# Exploring a minibinder interface with a Brachyspira protein

Target, a putative effector-binding domain containing protein from Brachyspira: MDIEIVEKEDFEVIGKVAEGESEKHSKWVLPLWQEFNKNIKEIINLVKIDENNNLSGIWGIMNDIDETFAPWGERGKYMAGVEVKENSTPPEGWTKWNIKGGKFIKVKCNIENYSKVFTNVVENYAPKNGYIIIGNVMEYYIPNSKDFYLFFNIKGN

Starting design, an 84-residue minibinder: LTEADEEMIRELEEEGDEQGASIARQIAETINRNQSLPVKVASLYALYPRKKRNGEGVFVPTEEDEEEIEEDAEEAVAAAEAAQ

Here is the predicted structure of the unmutated complex.
Amino acid sequence: MDIEIVEKEDFEVIGKVAEGESEKHSKWVLPLWQEFNKNIKEIINLVKIDENNNLSGIWGIMNDIDETFAPWGERGKYMAGVEVKENSTPPEGWTKWNIKGGKFIKVKCNIENYSKVFTNVVENYAPKNGYIIIGNVMEYYIPNSKDFYLFFNIKGN
Amino acid sequence: LTEADEEMIRELEEEGDEQGASIARQIAETINRNQSLPVKVASLYALYPRKKRNGEGVFVPTEEDEEEIEEDAEEAVAAAEAAQ
Repeated sequence: MDIEIVEKEDFEVIGKVAEGESEKHSKWVLPLWQEFNKNIKEIINLVKIDENNNLSGIWGIMNDIDETFAPWGERGKYMAGVEVKENSTPPEGWTKWNIKGGKFIKVKCNIENYSKVFTNVVENYAPKNGYIIIGNVMEYYIPNSKDFYLFFNIKGN
Repeated sequence: LTEADEEMIRELEEEGDEQGASIARQIAETINRNQSLPVKVASLYALYPRKKRNGEGVFVPTEEDEEEIEEDAEEAVAAAEAAQ
């Protein structure tokens, strides 16, 4: 399992946000990604890129209704978004979330193993190493890849 | 890529925004390549707190849970494709 502990600085994402019943997420999460993609030209100049002209991040971010980056309850929020240049202002129809930095369990997944990887992190890896997972889970989609990362926020020392 | 994706990329190229066109292409290709993943990950994420609230102790998706996740994701993708 490709897993590491990373420390991230605060970063900013702009995206499309939807809210819905957690049990019916299939009805509002995937259409959100389609809406995001369809309208990406509207924020293309805000997208943060690295030294190699690659996107800094395509993020799927789960949030509670009050946007405290807590787990979903019966209802939740989700952002389909991209990492943006510092202090970018979202145009009308777009939302910006400021993601607090800290320590994360970063694990590489794919469509074949995501369930087992998720389960192993929350039930085995984190408890075995004394990591306390706090808050939400974030998805990082690697550009032009079928691999992605899950980021689990953990309590810092 | 869809025809809409390619038209947007072409518009950016015609405007002289080669960097923007490259970014738009990367996003579209990544989303298309991973289309069902956001739904499947969200399914686990929704399932996990429900199993904990029901006192199941250890989170272990059953084969039935995983089949439902797969079917729900396939339905969601099909619906999204029909709407394009």

Binder helices 1 and 2 lie against target residues from W33 to I58, and helix 2 also reaches the P143 loop. Helix 3 crosses an aromatic target surface that includes H25, W72, F118, Y141 and F148, while helix 4 meets target S26, L30 and S115.

All structures and outcomes here are computed predictions, untested by experiment. Each candidate is built from and compared with the working design, the best so far.

## Helix 2

If I to F at position 31 were made, would binding suffer?

Prediction: No, binding would improve. Binder I31 touches target W33, F36 and N37; F31 keeps W33 and N37 and trades F36 for L30 and Q34. The broad ring may cover this target helix better. F31 enters the working design.

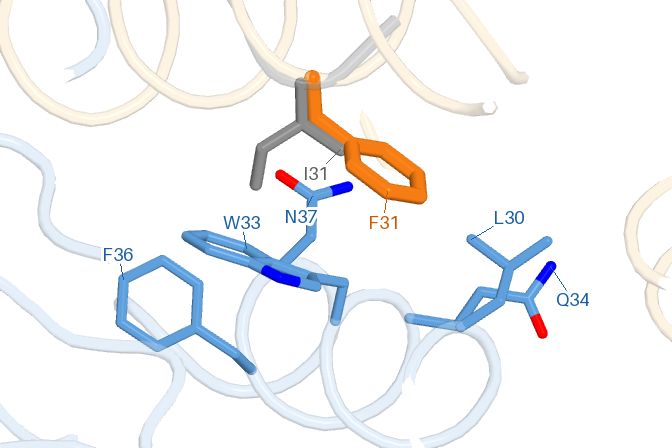
I to F at position 31, with the old side chain gray, the new one orange, and target L30, W33, Q34, F36 and N37 blue. Here and below, any dashes link polar atoms that lie close in one sampled model; the text follows the consensus of the predictions, so the two can differ.

What does I to M at position 23 do to target engagement?

Prediction: Probably little. Both side chains rest against target I44, V47, I49 and L55, a hydrophobic patch that seems to accept either shape. The working design keeps I23.

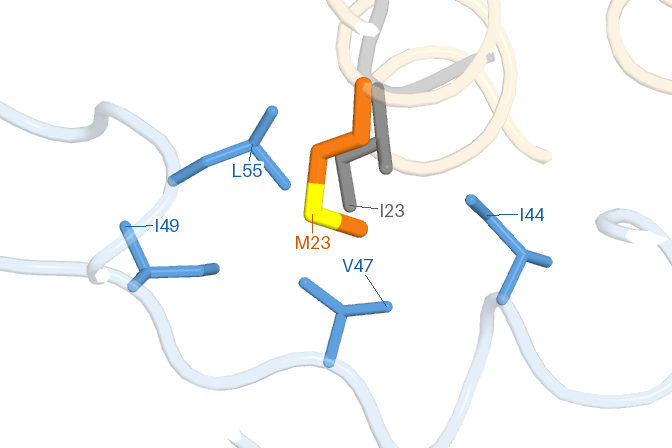
I to M at position 23, with target I44, V47, I49 and L55.

## Helix 3 and its flanking helices

Is binding worse or better with V to D at position 41?

Prediction: Far worse. Binder V41 sits against target E139 and F148. D41 loses both contacts, and in a shifted pose its backbone hydrogen-bonds to target H25. Burying a negative charge beside a glutamate is probably costly. V41 stays.

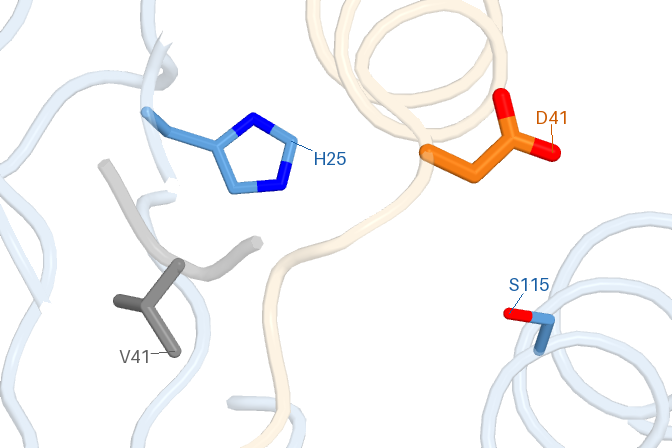
V to D at position 41, with the old binder overlaid on the new pose, near target H25 and S115.

Would binding suffer with I to Y at position 23, L to Y at position 44 and Y to S at position 45?

Prediction: Yes, severely. Beforehand, binder I23 occupies its hydrophobic patch, L44 meets target Y114, S115 and F118, and Y45 meets target M62, P71, W72, N136 and V137. The candidate cannot be placed reliably, so its contacts are unknown. Crowding by the new tyrosines or loss of the ring at 45 could be responsible. None of these substitutions is kept.

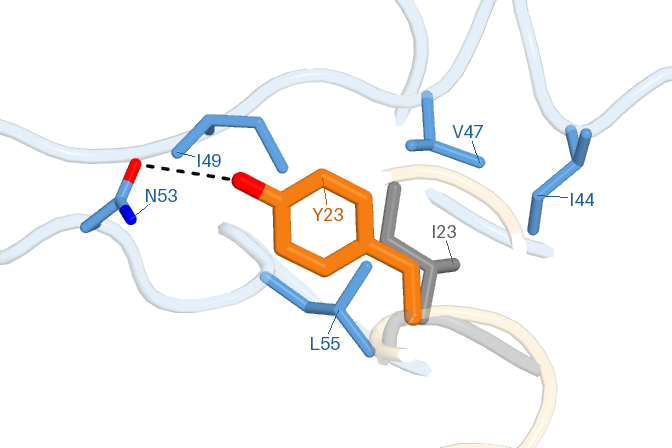
I to Y at position 23, with target I44, V47, I49 and L55.

How does engagement respond to F to Y at position 31 plus Y to P at position 45?

Prediction: It probably becomes far weaker. Binder Y31 keeps target W33, Q34 and N37 but leaves L30. Binder P45 reaches only target W72, and nearby S43 loses a hydrogen bond to target H25. Proline may distort helix 3, although neither substitution is tried alone. The working design is unchanged.

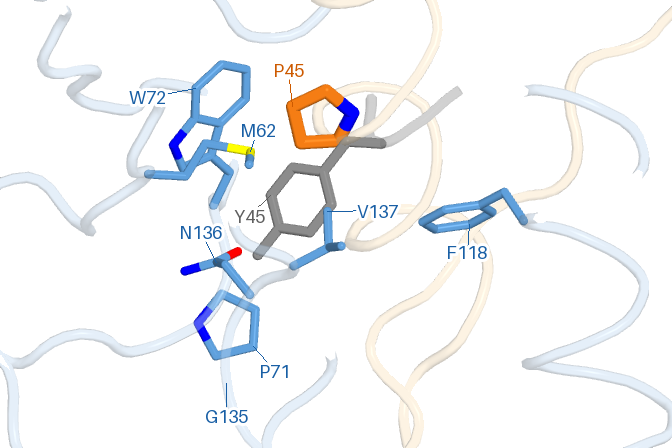
Y to P at position 45, with target M62, P71, W72, N136 and V137.

Is binding worse or better with P to R at position 49?

Prediction: Better. Binder P49 only grazes target W72, whereas R49 lies against target P71 and hydrogen-bonds to the W72 backbone. Binder Y45 also gains a bond to that backbone. Arginine's reach and hydrogen-bond donors plausibly help, as may removing a helical proline. R49 is carried forward.

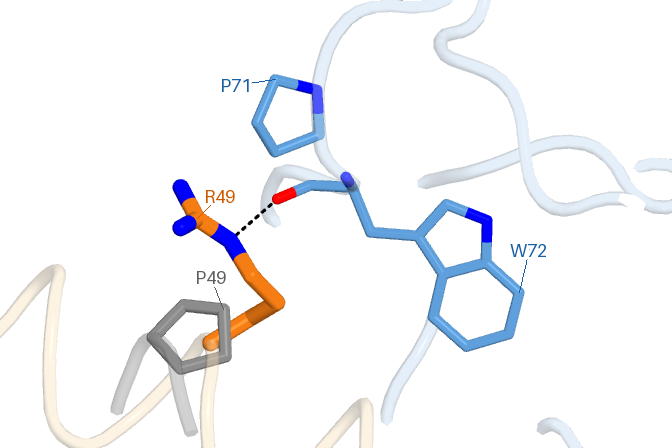
P to R at position 49, with target P71 and W72.

If V to I at position 41 were made, would binding suffer?

Prediction: No, it would hold roughly steady. Binder I41 retains target E139 and F148 and adds L150. The site apparently tolerates a slightly larger nonpolar group without rewarding it, so V41 remains.

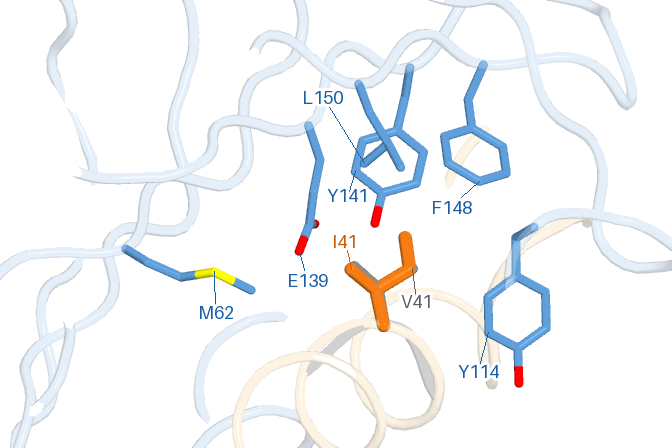
V to I at position 41, with target E139, F148 and L150.

What is the consequence of E to L at position 66 for engagement?

Prediction: Probably no real change. Binder E66 hydrogen-bonds to target S115, which L66 merely brushes. That bond seems dispensable, perhaps because water can replace it. The working design retains E66.

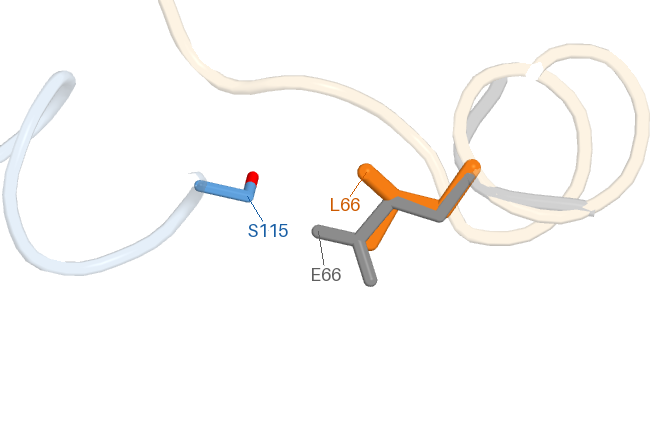
E to L at position 66, with target S115.

Is binding worse or better with V to Y at position 39, S to L at position 43 and R to M at position 49?

Prediction: Far worse. Binder Y39 adds contact with target V29 and a hydrogen bond to the target L30 backbone. However, L43 loses serine's hydrogen bonds to target H25, and M49 loses arginine's bond to target W72. These polar losses or the added bulk may be the cause, but the effects cannot be separated. The candidate is set aside.

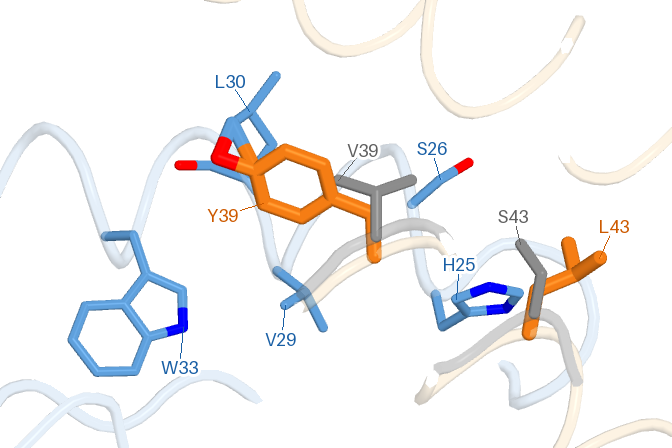
V to Y at position 39 and S to L at position 43, with target H25, S26, V29 and L30.

Would D to E at position 72 hurt binding?

Prediction: No, it would stay about level. Binder D72 scarcely reaches target S26 in the working design, while the longer E72 touches it and forms a hydrogen bond. That bond may only repay the cost of displacing water. D72 stays.

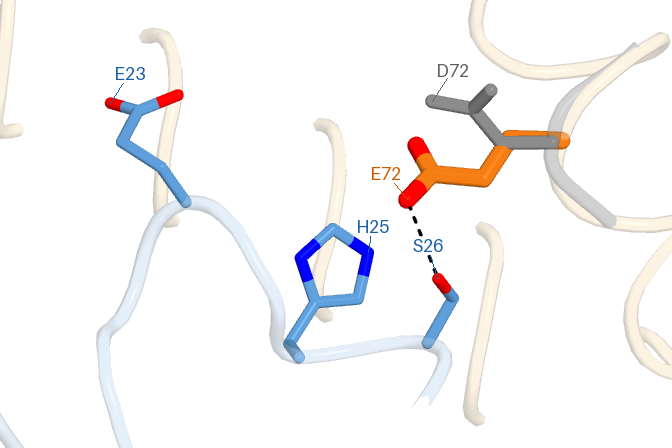
D to E at position 72, with target E23, H25 and S26.

## Around target Y141 and W72

What happens to engagement with T to I at position 30, L to I at position 37 and A to N at position 46?

Prediction: It probably becomes far stronger. Binder I30 gives up threonine's hydrogen bond to the target N144 backbone, keeps target I58 and adds Y141, I142 and P143. Binder I37 touches target I111, Y141 and F148, as leucine does. Binder N46 stays against target W72 and forms hydrogen bonds that alanine lacks, to target H25 and the S22 backbone.

Fuller nonpolar packing at 30 and polar pairing at 46 are both plausible contributors, but no substitution is isolated. All three join the working design.

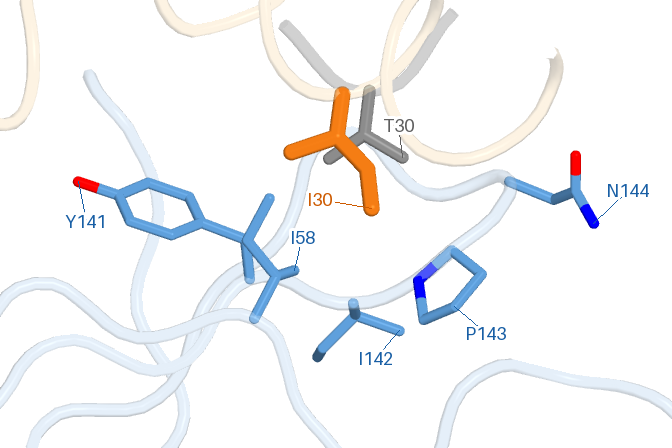
T to I at position 30, with target I58, Y141, I142, P143 and N144.

Is binding worse or better with Q to M at position 35 and A to V at position 42?

Prediction: Better. Binder M35 settles against target L30, which Q35 only skims. Binder V42 keeps alanine's contacts with target H25 and W72 and extends to M62 and Y78. Either or both may help by burying more nonpolar surface, and both are kept.

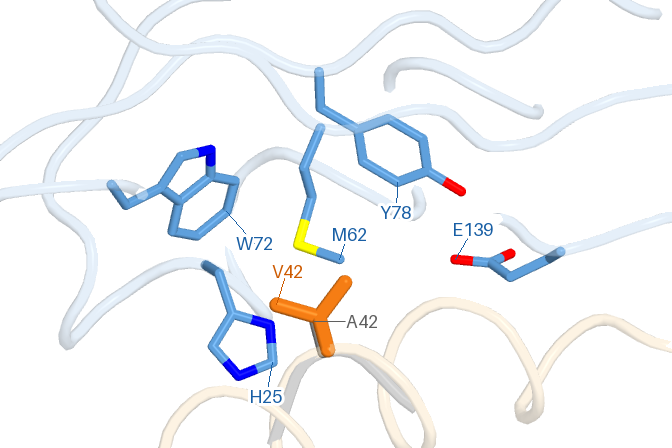
A to V at position 42, with target H25, M62, W72 and Y78.

If I to M at position 37 and D to P at position 72 were made, would binding suffer?

Prediction: No, it would be much the same. Binder M37 adds target Y114 to isoleucine's contacts, while P72 loses the hydrogen bond that D72 now makes to target S26. The substitutions may each be neutral or may cancel. Neither is adopted.

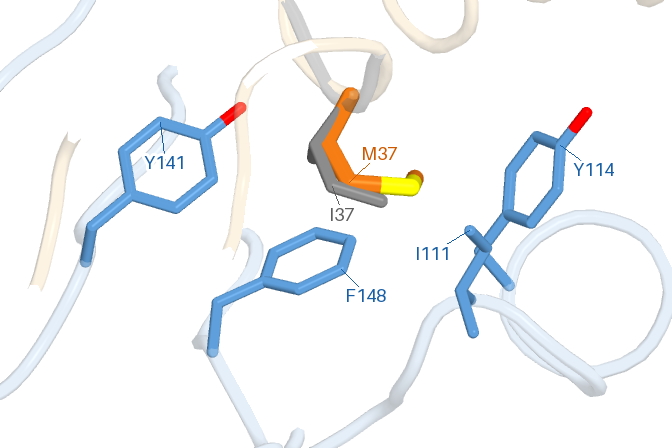
I to M at position 37, with target I111, Y114, Y141 and F148.

## The target surface from K38 to L55

In the present working design, how does I to M at position 23 affect engagement?

Prediction: Probably very little. Binder I23 now touches target I44, V47 and I49, and M23 adds N54 and L55. Methionine's flexibility may offset its extra reach. I23 stays.

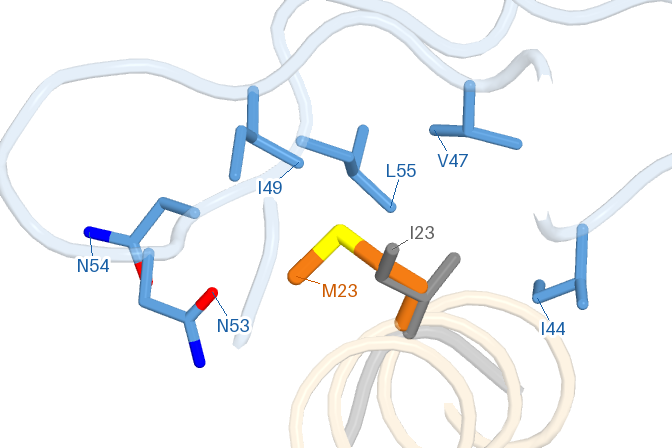
I to M at position 23, with target I44, V47, I49, N54 and L55.

Is binding worse or better with M to L at position 8?

Prediction: Neither; it is about unchanged. Binder M8 lies against target K38, I40 and K41, while L8 meets only K41, suggesting that the lost contacts contribute little. The working design keeps M8.

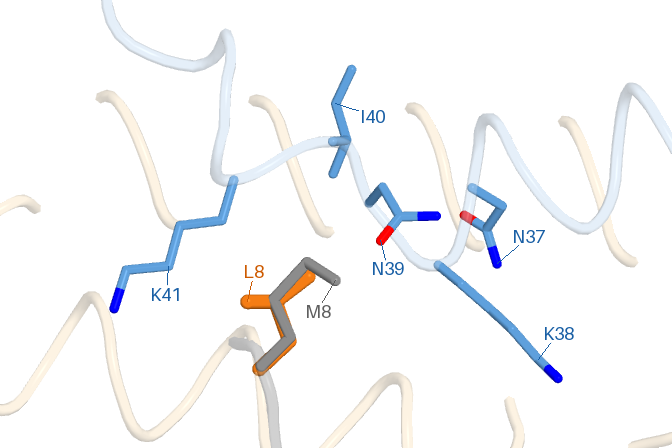
M to L at position 8, with target K38, I40 and K41.

## The whole interface

The best design overall: LTEADEEMIRELEEEGDEQGASIARQIAEIFNRNMSIPVKVVSLYNLYRRKKRNGEGVFVPTEEDEEEIEEDAEEAVAAAEAAQ

It carries the new residues I30, F31, M35, I37, V42, N46 and R49. It is predicted to be far better than the starting design, and its interface is modelled with confidence.

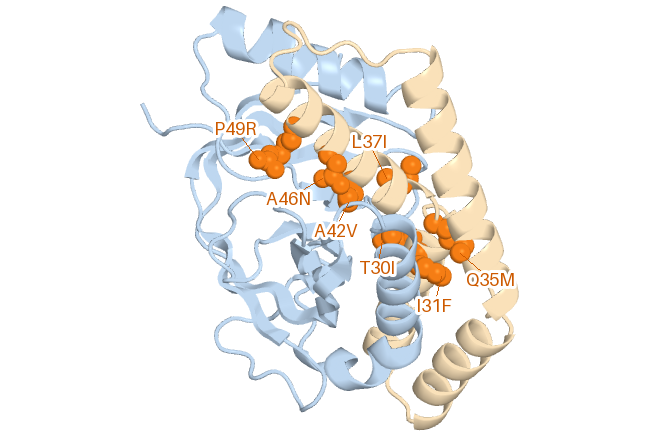
The final complex, with the target pale blue, the binder pale orange and side chains that differ from the start as orange spheres.

The predictions favor nonpolar packing along binder helices 2 and 3, bordered by hydrogen bonds. Single substitutions support phenylalanine at 31, against target W33, and arginine at 49, reaching the target W72 backbone. Support comes only in combination for isoleucine at 30 and 37 near target Y141, methionine at 35 on target L30, valine at 42 beside target M62, and asparagine at 46 bonding to target S22.

They also favor keeping valine or isoleucine at binder position 41 and, less certainly, binder V39, S43, L44 and Y45. Binder positions 8, 23, 66 and 72 tolerate the substitutions tried, and an extra contact alone does not ensure better predicted binding.

The clearest thing to avoid is aspartate at 41, near target E139. Replacing the ring at 45 with serine or proline, enlarging 39, 43 or 44, and removing the hydrogen bonds at 43 and 49 also warrant caution, since each occurs in a combination predicted to bind far worse.